# Tuning an antibody Fv against an Lrp/AsnC family regulator

The starting design was an antibody Fv set against helices and loops of an Lrp/AsnC family transcriptional regulator from Halobacteria. All structures and binding effects described here were inferred by computation, not measured.

Target: MDMANIRLNDADEAILQHLRDGRVTAAFLAKRTDWEREYLTQRLIRLDEHDLVQNLEGVGLYELLDEPVQA

Starting design: VH: QITLKESGPTLVKPTQTLTLTCTFSGFSLSTTYVEVSWIRQPPGKALEWLASIDYRGGNYNNPSLKSRLTVTKDTSKNQVVLTMTNMDPVDTATYYCARRSLKSRGREEHVVWGQGTLVTVSS VL: DIQMTQSPSSLSTSVGDRVTITCRASQGISDGLAWYQQKPGKAPKLLIYAASNLHSGVASRFSGSGSGTDFTFTISSLQPEDVATYFCQQLYSYPMTFGQGTKLEIK

Predicted starting complex, target first:
Amino acid sequence: MDMANIRLNDADEAILQHLRDGRVTAAFLAKRTDWEREYLTQRLIRLDEHDLVQNLEGVGLYELLDEPVQA
Amino acid sequence: QITLKESGPTLVKPTQTLTLTCTFSGFSLSTTYVEVSWIRQPPGKALEWLASIDYRGGNYNNPSLKSRLTVTKDTSKNQVVLTMTNMDPVDTATYYCARRSLKSRGREEHVVWGQGTLVTVSS
Amino acid sequence: DIQMTQSPSSLSTSVGDRVTITCRASQGISDGLAWYQQKPGKAPKLLIYAASNLHSGVASRFSGSGSGTDFTFTISSLQPEDVATYFCQQLYSYPMTFGQGTKLEIK
Repeated sequence: MDMANIRLNDADEAILQHLRDGRVTAAFLAKRTDWEREYLTQRLIRLDEHDLVQNLEGVGLYELLDEPVQA
Repeated sequence: QITLKESGPTLVKPTQTLTLTCTFSGFSLSTTYVEVSWIRQPPGKALEWLASIDYRGGNYNNPSLKSRLTVTKDTSKNQVVLTMTNMDPVDTATYYCARRSLKSRGREEHVVWGQGTLVTVSS
Repeated sequence: DIQMTQSPSSLSTSVGDRVTITCRASQGISDGLAWYQQKPGKAPKLLIYAASNLHSGVASRFSGSGSGTDFTFTISSLQPEDVATYFCQQLYSYPMTFGQGTKLEIK
């Protein structure tokens, strides 16, 4: 699948950068960034809906999805 | 103050290639989390997004025009350039460049438009 | 592609009246919507971003609401200087798309 065509902002980029190092929760990201947990949750849900990340077991633990090579 | 100015030909013949330059003042194109877009508006009609280039050099083209569009960025000149091939009279429009911040912190999405340049395509 | 359906296409009303313009997205765009004002011969002016946030320097009579697919733009009390075309833009995904516009006139 081509990378999602959704437009990413700085919060999304920060989330994806942390996910390159391992799985995260919104609470963990709130400790490591300047965004509030509720905002980060909204961004994580959006990224999950577009197959950039996945919510493991539906418990709010996220990991970066493996992606096909982009064109 | 951030300003953008479109420059290039105002009259182009059918089949020719249009090159438009957007020159920026008041900020550097090396600024992170910035996206520059080209948007056109035929006289009396709706706006149409053409293409964008972001701070990392990511390129996004309108699929309806994809093979005709090239957008490049020259950070040293503080310029973004649109190239559009095989111009046709239906491409007659005012062409705008616009800059948008992708930062969410501060809850402000700054959008700055250039004044626009009318490009007429006719024999 | 996400289609933006804007209504009405034109509107004629009186100074002091409340004006309501709607945009509907063909699929969910969260709050990724902006409202613009455009006067003849001028570039669009941003009024509302992220569906409901008033852009700096914009009069408080302008407002926006909605999330998902249904969005509303409101002028609480129409002023003579508000004669313009208004339109929405979704900025959620590429290709970014615009509503067709609403031409606002005063009776």

The prefixes H: and L: mark the binder's heavy and light chains, and unprefixed residues belong to the target. Numbering is sequential along each chain and follows no antibody scheme.

The heavy-chain loops covered Asp10 and Glu13, with CDR-H3 reaching Asp34, Trp35 and Tyr39. CDR-L3 lay along Asn5, Ile6 and Arg7 and touched the helical residues Arg46 and His50. Both chains met at Arg7. Each step was built on and compared with the running best, initially this design.

## 1. H:Y55F + L:Y94L

H:Tyr55 in CDR-H2 grazed Glu13, while L:Tyr94 in CDR-L3 lay against Arg7 and shared a backbone hydrogen bond with Asn5. The modelled interface deteriorated sharply, and no reliable pose emerged. Leucine may support arginine less well than a flat ring does, but neither mutation was tested alone.

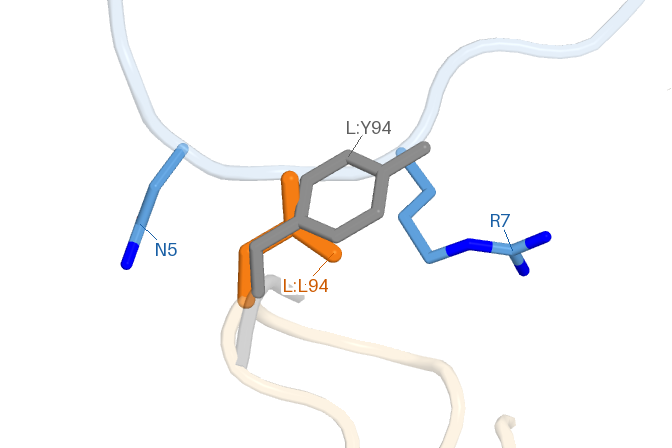
L:Y94L overlaid on the earlier pose near Asn5 and Arg7, with the old side chain gray, the new one orange and target residues blue. Each close-up shows one of several predicted models, with close polar atoms joined by dashes; the description keeps to bonds found in a majority of the models.

## 2. L:Y92W

L:Tyr92 in CDR-L3 rested on Ile6, Arg46 and His50, hydrogen-bonding to His50 and, through its backbone, to Arg7 and Arg46. With tryptophan, the modelled interface deteriorated. The binder's placement was uncertain, so a poor fit of the larger ring is only a guess.

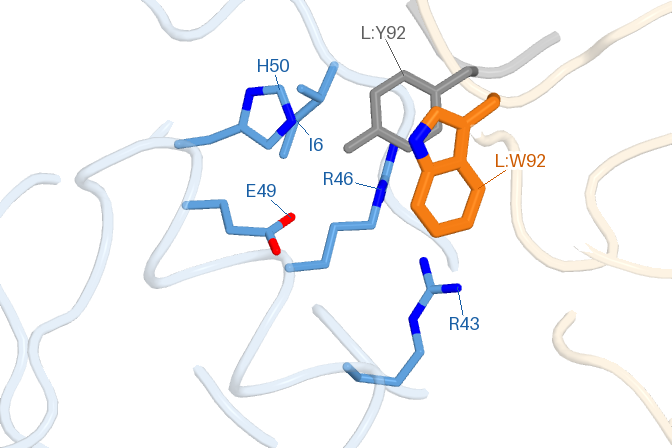
L:Y92W among Ile6, Arg43, Arg46, Glu49 and His50.

## 3. L:Y92R

The same tyrosine, beside Arg46 and His50, became arginine. Again the modelled interface deteriorated, without a dependable pose. A positive side chain so near Arg46 was plausibly repelled.

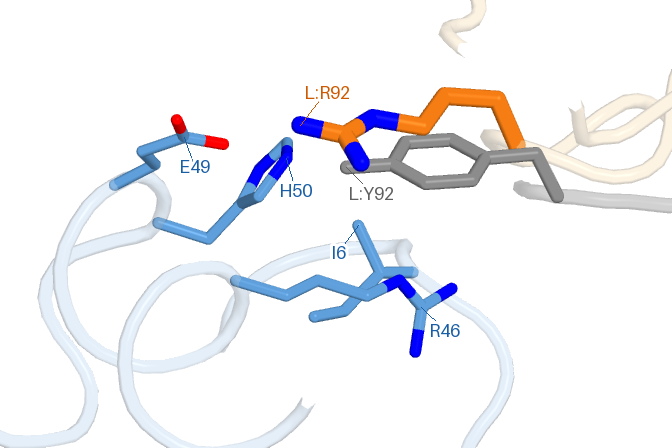
L:Y92R overlaid on the earlier pose near Ile6, Arg46, Glu49 and His50.

## 4. H:Y33G + H:S104H

H:Tyr33 in CDR-H1 leaned on Asp10 and Glu13; H:Ser104 in CDR-H3 hydrogen-bonded to Asp10 and Trp35 and touched Tyr39. A large deterioration of the modelled interface followed. New contacts could not be assigned, but glycine removed a packing surface, and histidine may have crowded a site suited to a small hydroxyl.

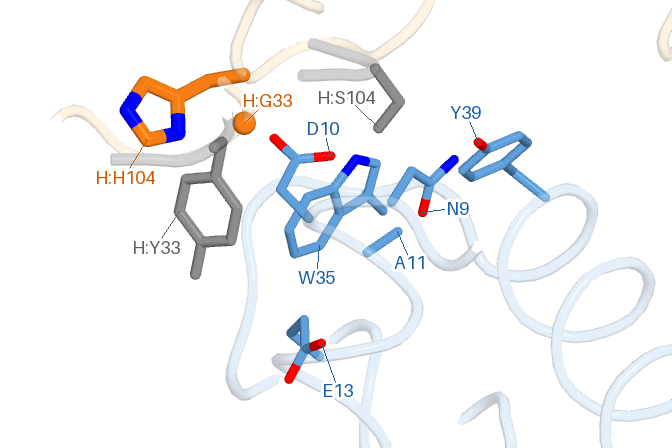
H:Y33G + H:S104H overlaid on the earlier pose near Asp10, Glu13, Trp35 and Tyr39.

## 5. H:Y33K + H:R56N

Lysine replaced the ring over Asp10 and Glu13, and asparagine replaced H:Arg56, the CDR-H2 salt-bridge partner of Glu13. The modelled interface deteriorated, leaving the pose unresolved. Moving the positive charge perhaps failed to make up for the lost ring.

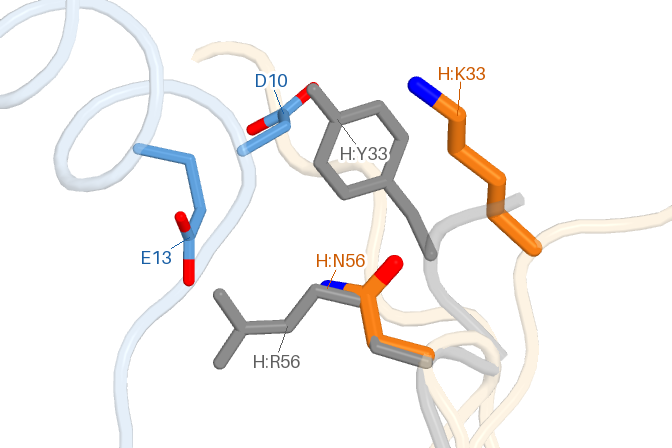
H:Y33K + H:R56N overlaid on the earlier pose beside Asp10 and Glu13.

## 6. H:K103D + H:R105T

In CDR-H3, H:Lys103 lay against Asp10, and H:Arg105 touched Asp34 and hydrogen-bonded to its backbone. Replacing both made the modelled interface deteriorate. No trustworthy pose resulted, but trading two positive charges for a negative one probably suited this acidic patch poorly.

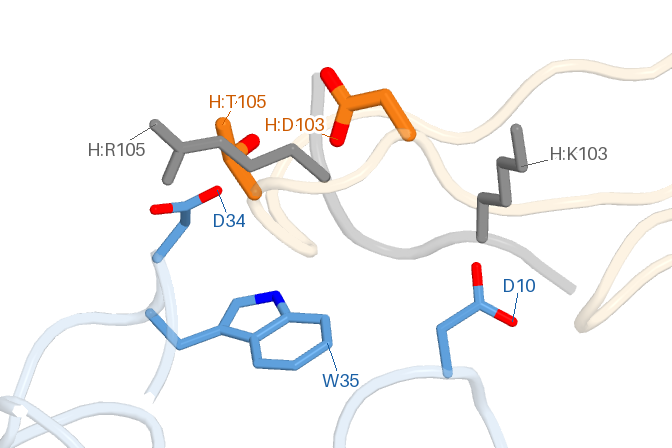
H:K103D + H:R105T with Asp10, Asp34 and Trp35.

## 7. H:R107A + L:Y92D

H:Arg107 in CDR-H3 had no lasting target contact, whereas L:Tyr92 sat against Ile6, Arg46 and His50. The modelled interface improved greatly, and both mutations entered the running best.

L:Asp92 kept the backbone hydrogen bonds and added a salt bridge to Arg46, while H:Ala107 found no partner. Charge pairing would explain why aspartate fared better than tryptophan or arginine here, although removing H:Arg107 may also have contributed.

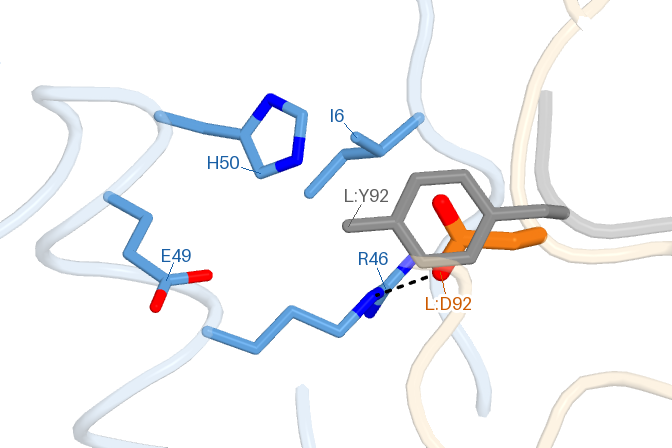
L:Y92D with Ile6, Arg46, Glu49 and His50.

## 8. H:K103N

H:Lys103, still against Asp10, became a shorter, neutral asparagine. This single change made the modelled interface deteriorate severely. H:Asn103 scarcely reached Asp10, suggesting that lysine's length, charge or both mattered, consistent with step 6.

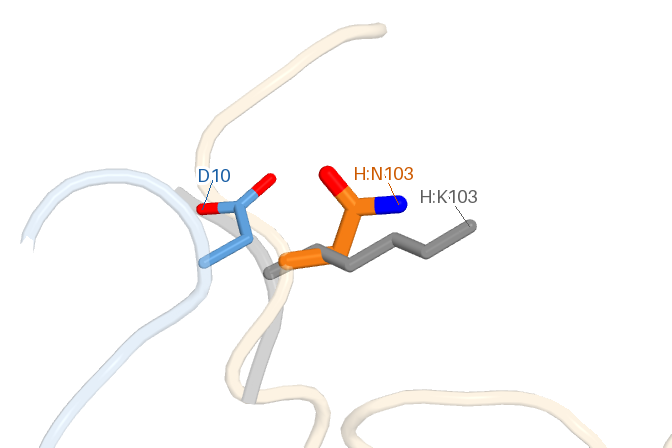
H:K103N beside Asp10.

## 9. H:N59T + L:D31S

H:Asn59 in CDR-H2 had no regular partner; L:Asp31 in CDR-L1 by now formed a salt bridge with Arg43. The modelled interface fared about the same, and the running best was retained.

Neither new residue held the target, and the pose shifted. CDR-H3 lost contacts with Asp10, while H:Tyr33 gained Asp34 and Trp35 and H:Tyr55 settled on Asp10. These gains may have offset the losses.

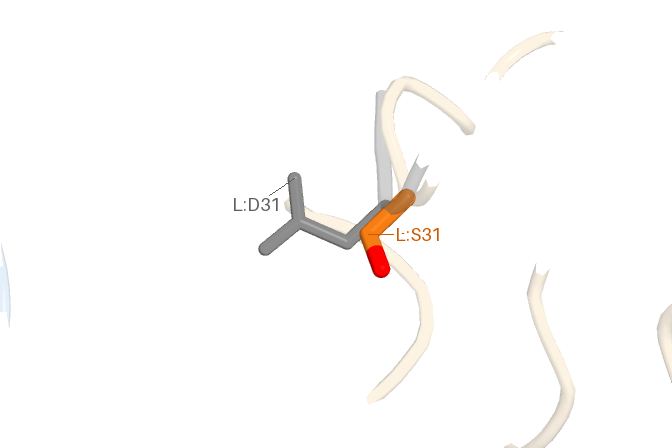
L:D31S with the old binder overlaid on the new pose and no target residue near enough to draw.

## 10. H:R56G

H:Arg56 paired with Glu13 and touched Gln70. With glycine there, the modelled interface deteriorated markedly. H:Gly56 made no stable contact, and the binder adopted a different pose. The lost contacts, a more flexible CDR-H2 or both could have been responsible.

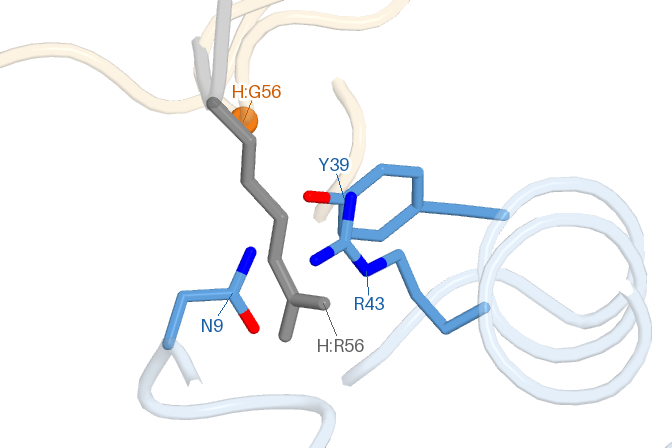
H:R56G with the old binder overlaid on the new pose, near Asn9, Tyr39 and Arg43.

## 11. H:Y33R + H:R105H

H:Tyr33 covered Asp10 and Glu13, while H:Arg105 bonded to the Asp34 backbone and rested on Trp35. The modelled interface deteriorated steeply.

H:Arg33 only brushed Asp10, and H:His105 kept Trp35 but lacked the hydrogen bond. H:Lys103 also lost Asp10, although H:Tyr55 and L:Tyr94 gained contacts. Alongside steps 4 and 5, this hinted that the ring of H:Tyr33 mattered, though it was never changed alone.

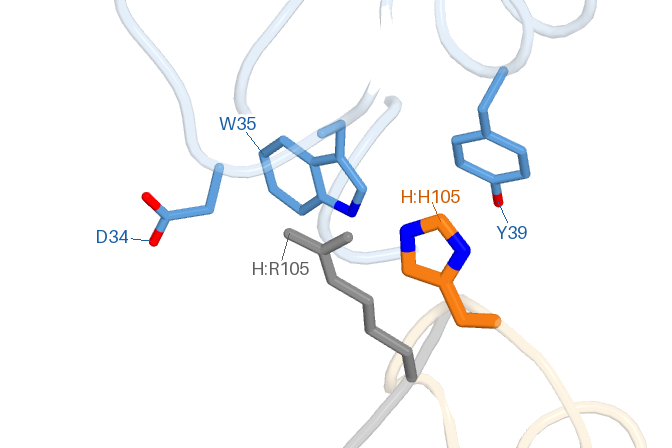
H:R105H with Asp34, Trp35 and Tyr39.

## 12. H:L102W + L:L91W

Both leucines hydrogen-bonded through their backbones, H:Leu102 in CDR-H3 to Asp10 and L:Leu91 in CDR-L3 to Arg7. The two tryptophans brought a large deterioration of the modelled interface. The binder could not be placed reliably, possibly because the rings crowded the middle of the site.

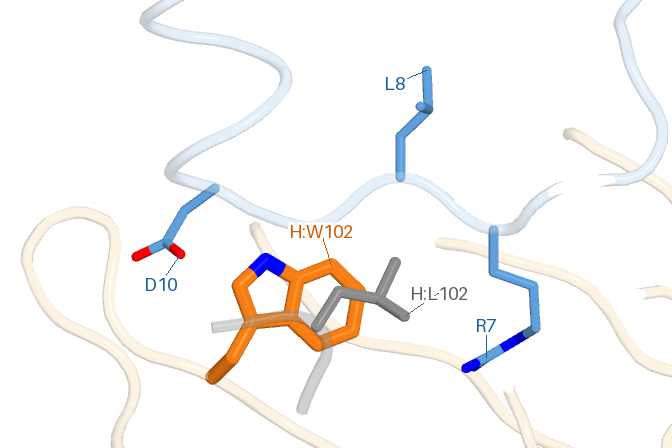
H:L102W overlaid on the earlier pose near Arg7, Leu8 and Asp10.

## 13. H:E35K + H:L102Y

H:Glu35 in CDR-H1 formed a salt bridge with Arg7, and H:Leu102 bonded backbone to backbone with Asp10. The modelled interface deteriorated badly, with no convincing pose. Reversing the charge likely repelled Arg7, and tyrosine's bulk may have added to the cost.

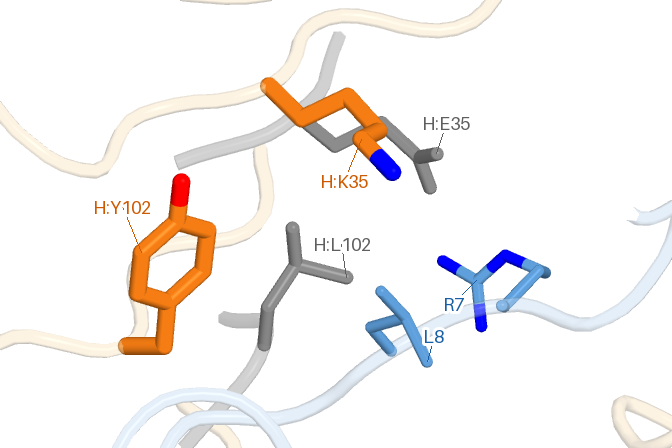
H:E35K + H:L102Y overlaid on the earlier pose beside Arg7 and Leu8.

## 14. L:L91W

L:Leu91, whose backbone held Arg7, was now mutated alone. The modelled interface deteriorated. The hydrogen bond survived, so the contacts did not explain the loss. The larger decline in step 12 suggested that H:L102W had done additional harm there.

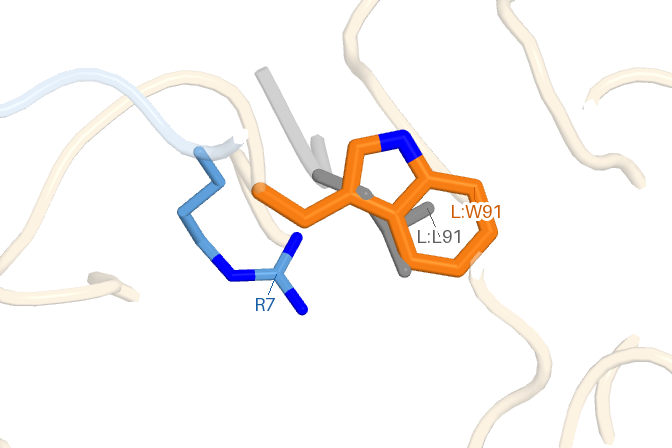
L:L91W beside Arg7.

## 15. L:G32E

L:Gly32 in CDR-L1 had no side chain and no persistent target contact. With glutamate, the modelled interface improved, and this variant became the running best. L:Glu32 formed a salt bridge with Arg43 and lay against Arg46. It probably helped by extending a negative charge toward this basic helix face.

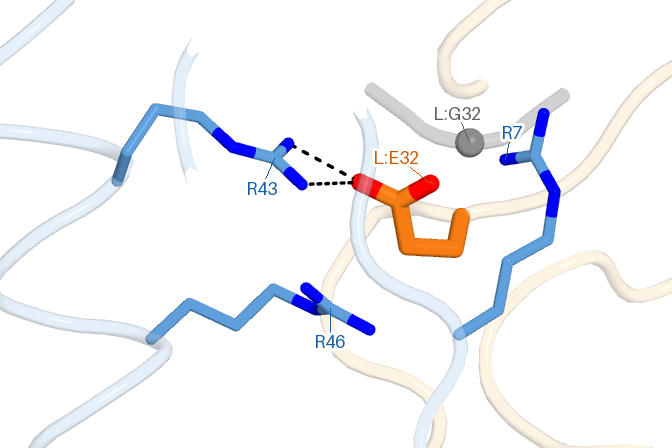
L:G32E with Arg7, Arg43 and Arg46.

## 16. H:R56M + H:L102I

In the updated model, H:Arg56 paired with Asp10, and H:Leu102 touched Asn9 and Trp35. Changing both caused the modelled interface to deteriorate. H:Met56 had no steady partner, and H:Ile102 lay against Tyr39 instead. Either the lost charge pair or the repacking around a beta-branched side chain might account for this.

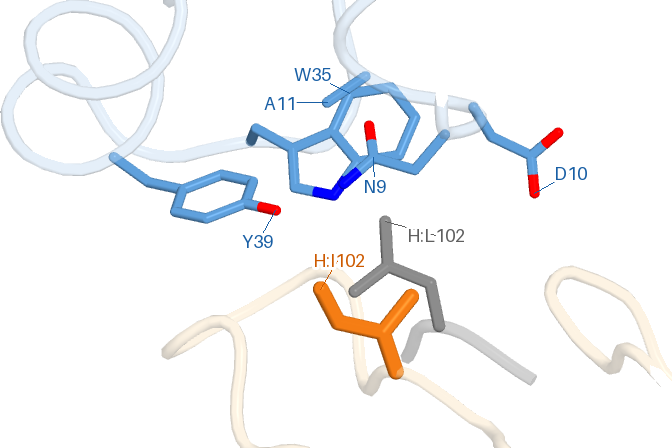
H:L102I among Asn9, Asp10, Ala11, Trp35 and Tyr39.

## 17. H:R56Y + H:Y60T

Within CDR-H2, H:Arg56 paired with Asp10 and H:Tyr60 touched Gln70. The modelled interface held roughly level, and neither mutation was kept. Both new residues lacked stable contacts, so the salt bridge seemed dispensable in this combination, and its loss alone may not explain steps 10 and 16.

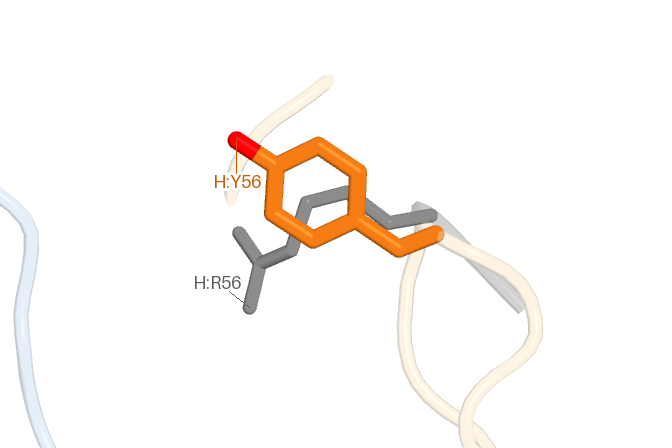
H:R56Y with the old binder overlaid on the new pose and no target residue within drawing range.

## 18. H:R100Q + L:M96L

H:Arg100 in CDR-H3 held its positive charge close to Arg7, which L:Met96 in CDR-L3 touched. The modelled interface improved, and both mutations were carried forward.

H:Gln100 only skimmed Arg7, while L:Leu96 maintained the packing. Elsewhere, H:Leu102 closed onto Arg7, and L:Asp31 gained a hydrogen bond to Gln42 and a salt bridge to Arg43. Relief of repulsion is a plausible cause, though the leucine's share could not be separated.

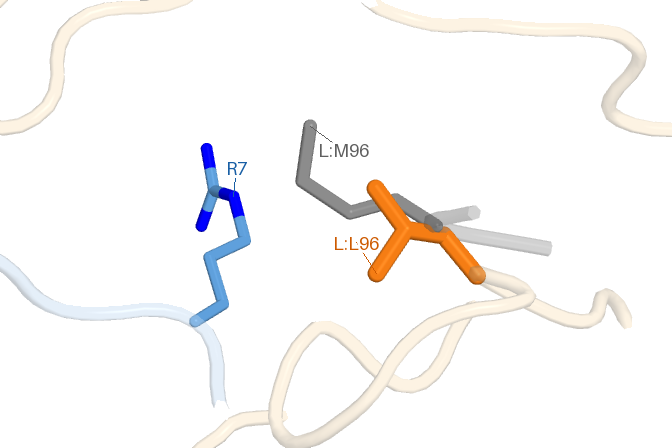
L:M96L beside Arg7.

## The resulting design

The best design overall came from step 18 and carried H:R100Q + H:R107A + L:G32E + L:Y92D + L:M96L. Its interface was confidently modelled and greatly improved over the start.

Final design: VH: QITLKESGPTLVKPTQTLTLTCTFSGFSLSTTYVEVSWIRQPPGKALEWLASIDYRGGNYNNPSLKSRLTVTKDTSKNQVVLTMTNMDPVDTATYYCARQSLKSRGAEEHVVWGQGTLVTVSS VL: DIQMTQSPSSLSTSVGDRVTITCRASQGISDELAWYQQKPGKAPKLLIYAASNLHSGVASRFSGSGSGTDFTFTISSLQPEDVATYFCQQLDSYPLTFGQGTKLEIK

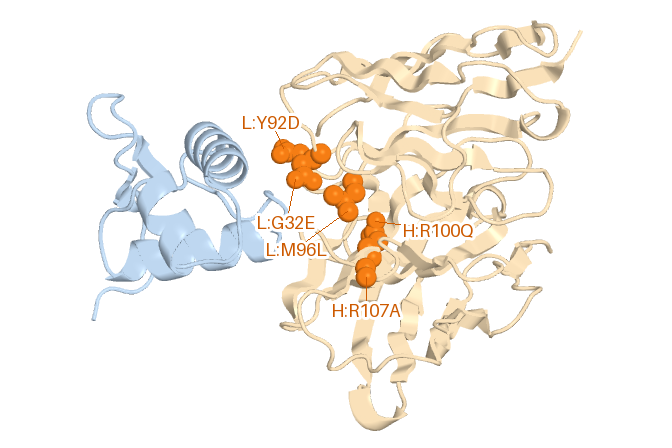
The whole final complex, with the target pale blue, the binder pale orange and side chains differing from the start as orange spheres.

## What this target wants

The predictions favor acidic side chains facing Arg43 and Arg46. L:Glu32 had the most direct support, with L:Asp92 and L:Asp31 completing the patch, although the last appeared replaceable in one pairing. Around Arg7, they favor the negative charge of H:Glu35, a neutral H:Gln100, and packing from L:Tyr94, L:Leu91, L:Leu96 and H:Leu102.

Across Asp10, Glu13 and the loop from Asp34 to Glu36, they favor aromatic H:Tyr33, small polar H:Ser104, and long, basic H:Lys103 and H:Arg105. H:Arg56 supplied a salt bridge that was not always needed.

They disfavor tryptophan or arginine at L:92, tryptophan at L:91, asparagine at H:103 and glycine at H:56. On the weaker evidence of paired mutations, they also argue against large rings at H:102, a positive charge at H:35 and losing the ring at H:33.